A helical minibinder and its variants against a Tsukamurella PE domain protein

The starting design was an 89-residue minibinder that laid its first and fourth helices against the helices of a PE domain-containing protein from Tsukamurella. All structures and binding effects described here were predicted by computation, and none was measured.

Target sequence: MSDSRLSMAPQEVRDVARGIERIVEDLRGAQERFAAHAEPAATGRDEVSTAVARTTSEIGVAQRALGETAVTDLRVLGEALTRHADTVQRQDSDLADTVRLEI

Starting binder sequence: MNFVQREALNFVENLLKKLGKLQIEKSDDKEAKEAYKKALKAVEKAKSDPKYIKEAAEELLKLPNKPPFGFKHFIFKKLAKLLKMIANL

Backbone model:
């Protein structure tokens, strides 16, 4: 009986998507500040210096990847909500036009 | 439960599970592990009954702002905001 896909107005869905975009912007800013501390600097060629630089870089890459995953997945969610709102709105317009033509 | 609430809760749950696999299971901090498990349970409960979405947001806010949660605490605060936005839909 209840179809949860039709329980929300498209504008309400778009408002949530806009809120998500704001959150994404906040996370990107924090990610950029965090990334500034993780810059690898080693240019030495001895094995000890190279191993330390490689290990430090790998830790920084893992932390950056986690943050980028969160930002990327949240942005994809916001875009999916916007597409859902567009689909619902277009379906409503097409149905309304069909009803008018039958009169 | 509407489409927006379902998708947002799935996202939050998946991110929490990914964090657990990558970092919390390796931690020797029992308080942090308990806080994580409680937050994850609250999100799972909200997926069954949307009246618990606000409770799930509050559990995310209770996660400690210290290792292993440091930078991730900022993420959890934003996830709690997301859940509060959708709680009354």
């Amino acid at each position: 009986m209840s179809d949860s896909r039709l329980s929300m107005a498209p504008q309400e869905v778009r408002d949530v998507a806009r809120g998500i975009e704001r959150i994404v912007e906040d996370l990107r800013g924090a990610q950029e500040r965090f990334a500034a501390h993780a810059e690898p600097a080693a240019t030495g060629r001895d094995e000890v210096s190279t191993a330390v630089a490689r290990t430090t870089s790998e830790i920084g890459v893992a932390q950056r990847a986690l943050g980028e995953t969160a930002v990327t997945d949240l942005r994809v969610l916001g875009e999916a909500l916007t597409r859902h709102a567009d689909t619902v709105q277009r379906q409503d317009s097409d149905l309304a036009d069909t009803v008018r033509l039958e009169i | 439960m509407n489409f927006v609430q379902r998708e947002a809760l799935n996202f939050v749950e998946n991110l929490l599970k990914k964090l657990g696999k990558l970092q919390i299971e390796k931690s020797d901090d029992k308080e942090a592990k308990e806080a994580y498990k409680k937050a994850l349970k609250a999100v799972e409960k909200a997926k069954s009954d949307p009246k618990y979405i606000k409770e799930a947001a509050e559990e995310l806010l209770k996660l400690p702002n210290k290792p292993p949660f440091g930078f991730k605490h900022f993420i959890f605060k934003k996830l709690a905001k997301l859940l509060k936005m959708i709680a009354n839909l």

On binder helix 1, Phe3, Val4, Phe11 and Leu15 covered a largely nonpolar strip, and Lys18 formed a salt bridge with target Asp73. On helix 4, Phe71, Phe74, Leu82 and Met85 followed the target from Phe34 to Val16, and Lys78 paired with target Asp26. Each variant was made by mutating the parent sequence, meaning the best binder up to that point.

Variant 1. Asparagine 2 was changed to arginine and leucine 82 to valine. Asn2 had rested on target Met8, and Leu82 on target Ile20. Benchmarked against the parent sequence, the variant ranked far lower for predicted binding and was dropped. It could not be placed reliably on the target, but the shorter valine may have fallen short of Ile20, or arginine may have suited its nonpolar neighbour poorly.

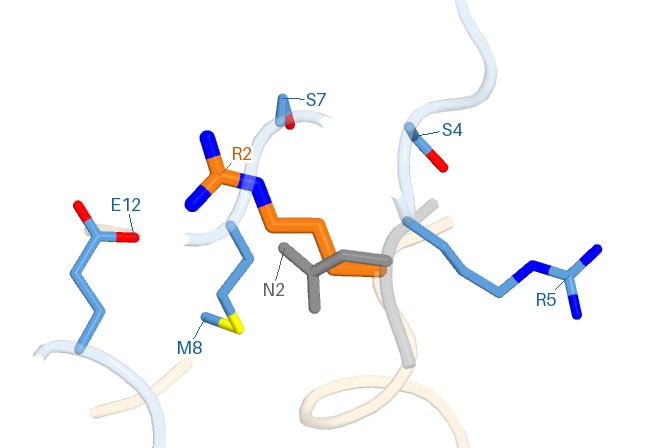
Asparagine 2 to arginine near target Arg5, Met8 and Glu12, with the old side chain gray, the new one orange and target residues blue. Dashes in these pictures mark polar contacts in a single prediction; the text counts only contacts that most of the models share.

Variant 2. Phenylalanine 3 and phenylalanine 71 both became histidine. The first had touched target Leu81 and His84, the second target Ala30, Gln31, Phe34 and Gly67. With these mutations, the binder ended up binding far worse in the prediction, and its position was uncertain. Histidine is smaller and more polar than phenylalanine, so hydrophobic packing probably suffered at one or both ends of the interface.

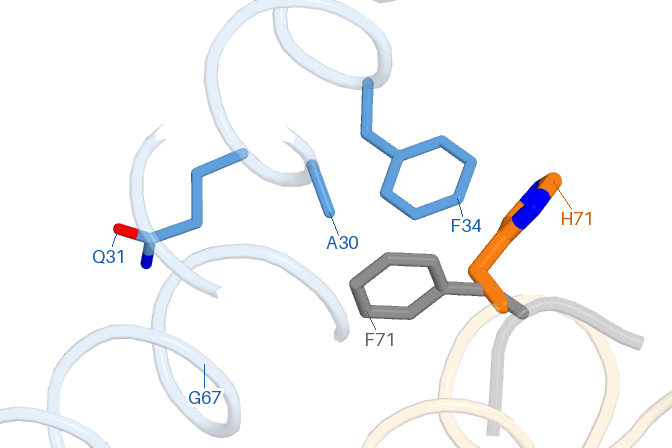
Phenylalanine 71 to histidine, with target Ala30, Gln31, Phe34 and Gly67.

Variant 3. Consider phenylalanine 3 to leucine with phenylalanine 71 to glutamine, which replaced the same rings beside target Leu81 and Phe34, respectively. Relative to the parent sequence, predicted affinity was lowered. No dependable complex emerged. Leucine is nonpolar but lacks a flat face, and glutamine is flexible and polar, so either may have covered the target less well.

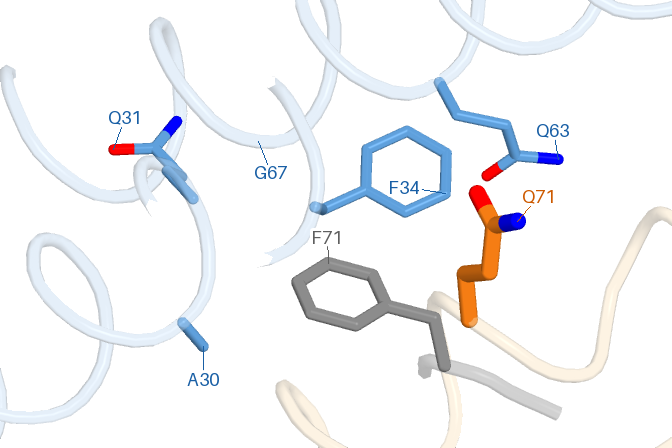
Phenylalanine 71 to glutamine, with target Ala30, Gln31, Phe34 and Gln63.

Variant 4. Glutamine 23 became isoleucine and lysine 78 became histidine. Binder Gln23 had no stable partner, whereas Lys78 lay across target Ile23, Asp26 and Leu27. Against the parent sequence, the variant ranked lower for computed binding. Its contacts were unresolved, but a short, mostly neutral histidine would be unlikely to preserve the salt bridge to target Asp26.

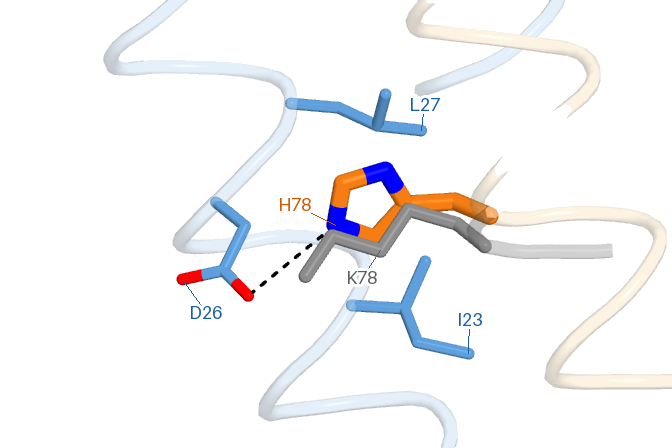
Lysine 78 to histidine, with target Ile23, Asp26 and Leu27.

Variant 5. Valine 4 to leucine was paired with lysine 18 to arginine. Val4 had nestled among target Met8, Val13, Val16 and Leu81, while Lys18 met target Thr69 and Asp73. As for this pair, the binder was predicted to bind far worse, with no trustworthy placement. Both mutations conserved chemical class, which suggests a problem of shape, such as leucine crowding the nonpolar cluster.

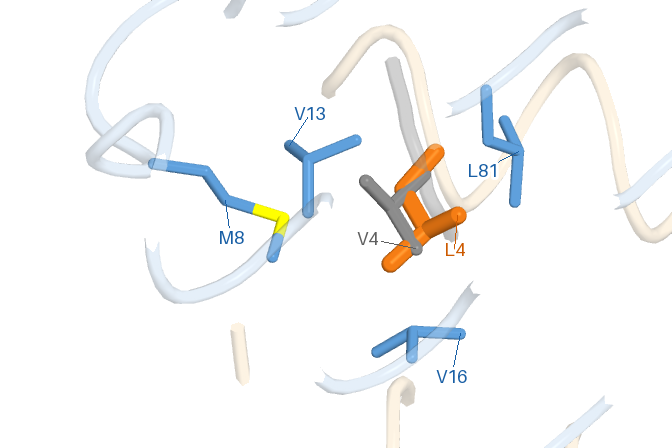
Valine 4 to leucine, with target Met8, Val13, Val16 and Leu81.

Variant 6. Take phenylalanine 3 to leucine with glutamine 23 to methionine. Only Phe3 had held steady contacts, with target Leu81 and His84. Modelled affinity fell below that of the parent sequence, and the bound arrangement was unclear. Leu3 had now fared poorly alongside two different mutations, hinting that the ring mattered, although it was never replaced alone.

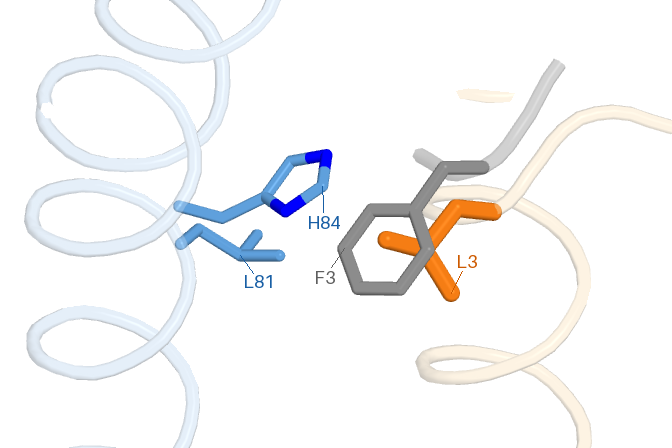
Phenylalanine 3 to leucine, with target Leu81 and His84.

Variant 7. Methionine 1 became serine and valine 4 became histidine. Met1 had made no lasting contact, while Val4 occupied the cluster around target Val13 and Val16. Compared with the parent sequence, the variant ranked lower for predicted binding. No reliable structure showed why, though histidine, like leucine before it, may have been too large for the site.

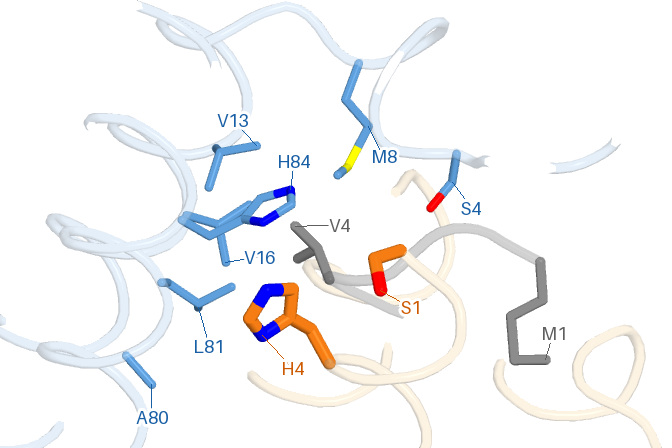
Valine 4 to histidine and methionine 1 to serine, with target Met8, Val13, Val16, Leu81 and His84.

Variant 8. Methionine 1 to tyrosine accompanied phenylalanine 71 to isoleucine. Met1 had lacked a steady partner, and Phe71 had spanned target Ala30, Gln31, Phe34 and Gly67. The binder ended up with worse computed binding and an ill-defined position. If residue 71 was responsible, hydrophobicity alone could not substitute for the reach of an aromatic ring.

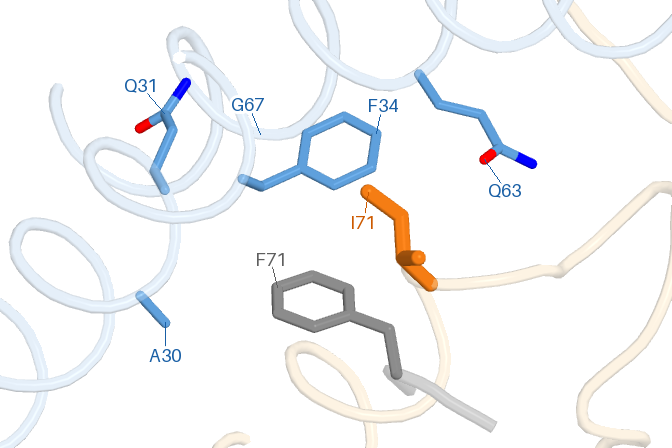
Phenylalanine 71 to isoleucine, with target Ala30, Gln31, Phe34 and Gly67.

Variant 9. Consider phenylalanine 3 to isoleucine with alanine 8 to glycine. Phe3 had leaned on target Leu81 and His84, and Ala8 had grazed target Leu77. Expected affinity was lowered relative to the parent sequence, and the new contacts could not be assigned. Losing the ring may have cost packing, and glycine, which frees the backbone, may have loosened helix 1.

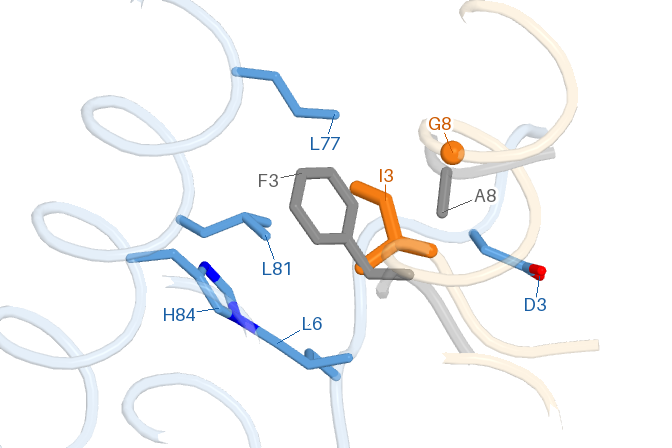
Phenylalanine 3 to isoleucine and alanine 8 to glycine, with target Leu77, Leu81 and His84.

Variant 10. Asparagine 2 became glutamine and leucine 89 became isoleucine. Both lay in terminal loops and had touched target Met8. Measured against the parent sequence in the computation, the variant ranked lower for predicted binding. The complex was too uncertain to explain why such modest changes in length and branching were unfavorable.

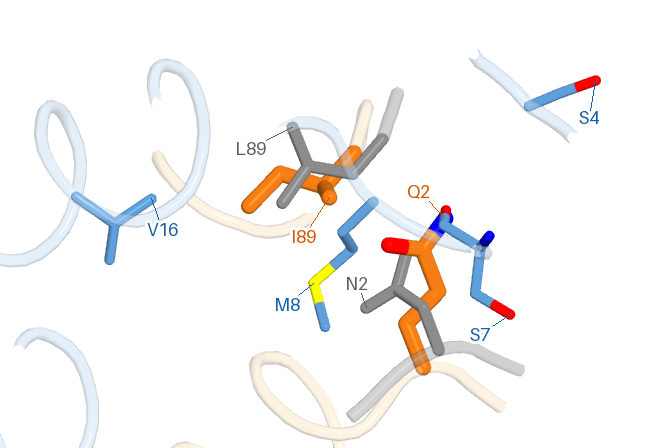
Asparagine 2 to glutamine and leucine 89 to isoleucine, with target Ser7, Met8 and Val16.

Variant 11. Leucine 19 became isoleucine and leucine 22 became valine. Both helix 1 leucines had only brushed target Leu66. As for these mutations, the binder was predicted to bind better, and it became the parent sequence. Ile19 now packed against Leu66, while Val22 made no stable contact. The gain plausibly came from isoleucine's branching fitting that nonpolar side chain more closely, though the mutations were not tested separately.

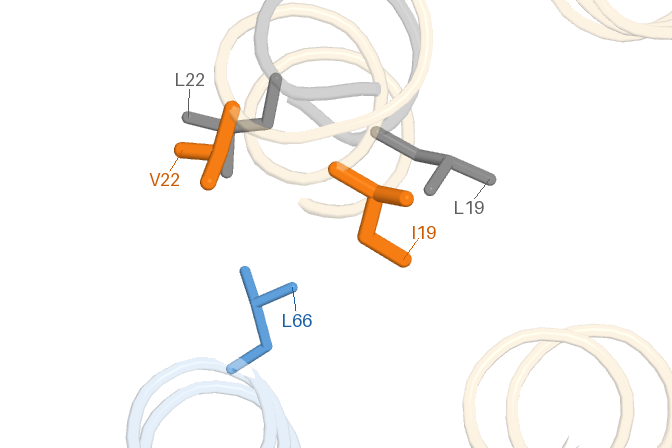
Leucine 19 to isoleucine and leucine 22 to valine, with target Leu66.

Variant 12. Take methionine 85 to tryptophan with isoleucine 86 to tyrosine, near the end of helix 4. Met85 had lain over target Val16 and Gly19, and Ile86 had just reached Val16. Predicted affinity dropped far below that of the parent sequence, with no clear binding arrangement. Glycine lets a neighbouring helix approach closely, and bulky rings may have prevented that approach.

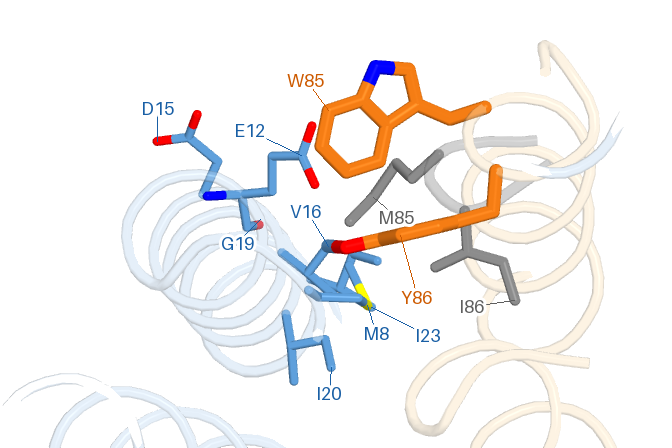
Methionine 85 to tryptophan and isoleucine 86 to tyrosine, with target Asp15, Val16, Gly19 and Ile20.

Variant 13. Glutamate 7 became aspartate and phenylalanine 11 became threonine. Glu7 had skimmed target Leu77, while Phe11 pressed on target Asp73, Leu74 and Leu77. Benchmarked against the parent sequence, the variant ranked far higher for predicted binding, and both mutations were carried forward. Asp7 still only skimmed Leu77, and Thr11 kept Asp73 and Leu77 but released Leu74. Elsewhere, binder Phe3 gained target Val13, and binder Leu15 gained target Thr69 and Asp73. The smaller threonine may have let helix 1 settle closer, although Asp7 could also have contributed.

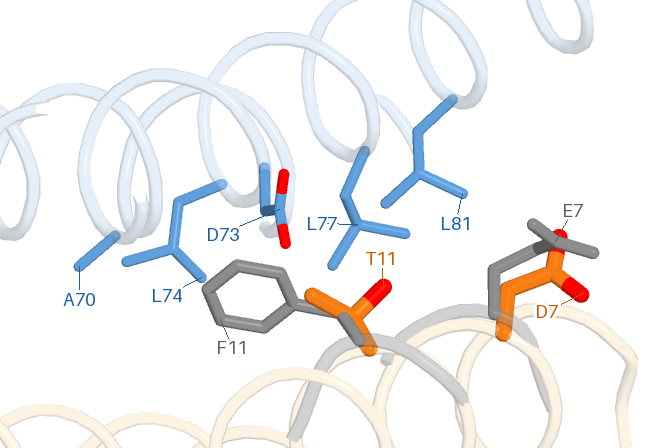
Phenylalanine 11 to threonine and glutamate 7 to aspartate, with target Asp73, Leu74 and Leu77.

Variant 14. Valine 22 to leucine was combined with serine 48 to lysine, on helix 2. Neither old residue had engaged the target steadily. The binder ended up binding about as well as before in the prediction, so the parent sequence stood. Leu22 reached target Leu66, and Lys48 found no partner. The added contact was perhaps worth little, or was offset by the other mutation.

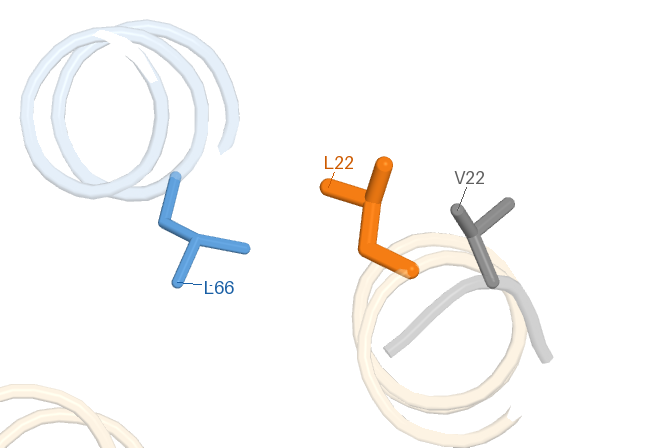
Valine 22 to leucine, with target Leu66.

Variant 15. Consider valine 22 to leucine again, now with lysine 72 to threonine on helix 4. Val22 had no firm contact, and Lys72 had rested on target Leu66. Relative to the parent sequence, predicted affinity was raised, and both mutations were kept. Thr72 scarcely met Leu66, but Leu22 covered target Ala65 and Leu66, and binder Ile19 and Phe71 also closed on Leu66. Comparison with variant 14 points to Thr72, alone or together with Leu22. Removing a long, charged side chain may have let nonpolar ones gather there.

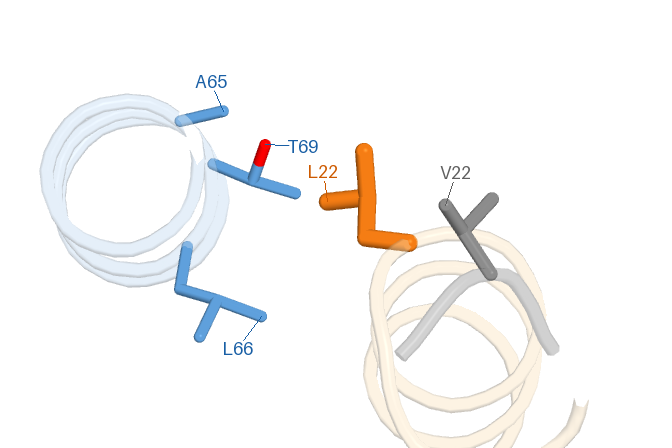
Valine 22 to leucine, with target Ala65, Leu66 and Thr69 and the old binder superimposed on the new pose.

Variant 16. Leucine 15 became phenylalanine and isoleucine 75 became methionine. Leu15 had touched target Thr69 and Ala70, and Ile75, on helix 4, target Leu27, Leu66 and Ala70. Set against the parent sequence, the variant ranked far lower for modelled binding. Phe15 kept the same partners, but Met75 lost Ala70 and binder Phe71 lost Leu66, while the backbone of binder Pro68 gained a hydrogen bond to target Gln63. Either mutation could have disturbed the fit where both binder helices converged on Ala70.

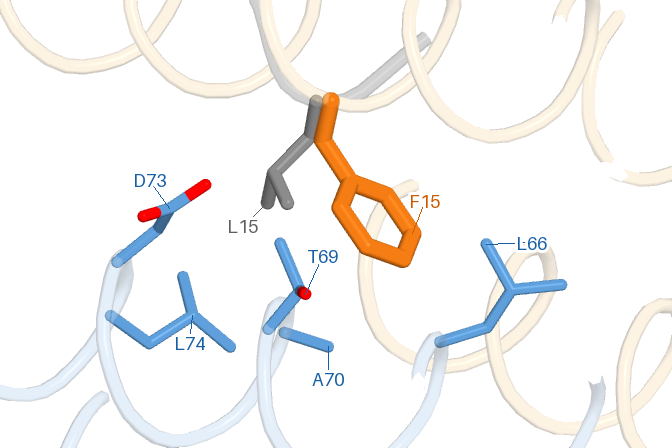
Leucine 15 to phenylalanine, with target Leu66, Thr69, Ala70 and Asp73.

Variant 17. Phenylalanine 71 became valine and methionine 85 became tyrosine. Phe71 had by now reached target Ala30, Gln31, Phe34, Gln63, Leu66 and Gly67, and Met85 covered target Val16 and Gly19. As for this pair, the binder was predicted to bind far worse. Val71 retained only Phe34 and Gln63, and binder Ile75 lost target Leu27. Tyr85 left Gly19, lay against target Asp15 and Val16, and hydrogen-bonded to the Asp15 backbone, while binder Leu89 gained Val16. These additions apparently could not repay the lost packing.

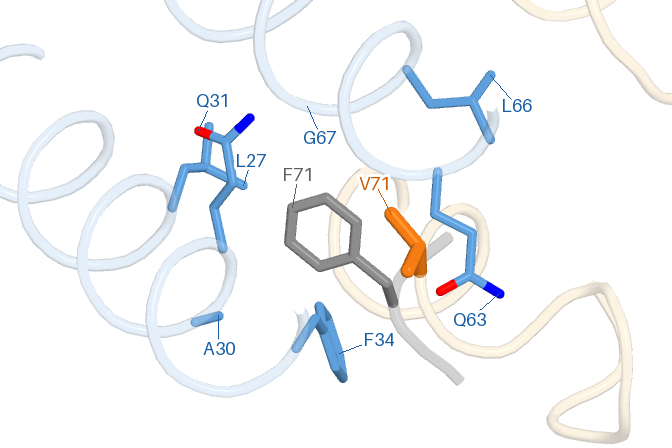
Phenylalanine 71 to valine, with target Ala30, Gln31, Phe34, Gln63, Leu66 and Gly67.

The best design overall was variant 15, which ranked far above the start for predicted binding and had a confidently modelled interface. It carried glutamate 7 to aspartate, phenylalanine 11 to threonine, leucine 19 to isoleucine and lysine 72 to threonine, with position 22 back at leucine.

Final binder sequence: MNFVQRDALNTVENLLKKIGKLQIEKSDDKEAKEAYKKALKAVEKAKSDPKYIKEAAEELLKLPNKPPFGFTHFIFKKLAKLLKMIANL

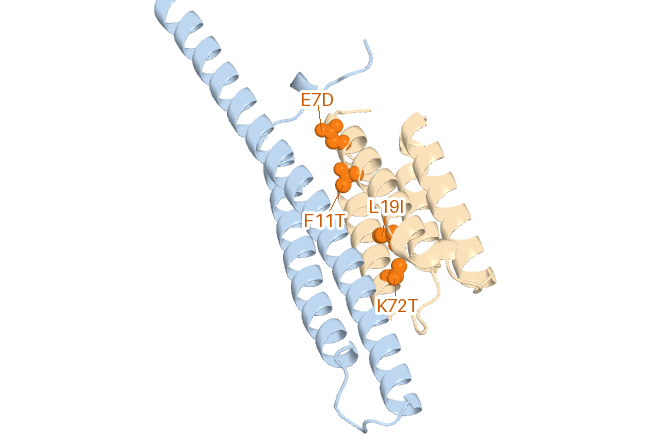
The final complex, with the target pale blue, the binder pale orange and side chains that differ from the start as orange spheres.

The predictions favored two closely fitted, largely nonpolar binder helices, though the paired mutations make each single-site preference an inference. Phenylalanine was preferred at binder position 3, against target Leu81 and His84, and at 71, beside target Phe34. Between them, the favored side chains were compact or aliphatic: Val4 in the cluster around target Val13, Thr11 (with Asp7) by target Leu77, and Leu15 and Ile75 over target Ala70. Target Leu66 was best served by binder Ile19 and Leu22 with a short threonine at 72. Binder Phe74, Leu82 and Met85 continued the nonpolar face, and Lys18 and Lys78 paired with target Asp73 and Asp26. The predictions argued against smaller or polar replacements at 3 and 71, added bulk at 4, 11 and 15, aromatic rings at 85, and loss of the lysine at 78.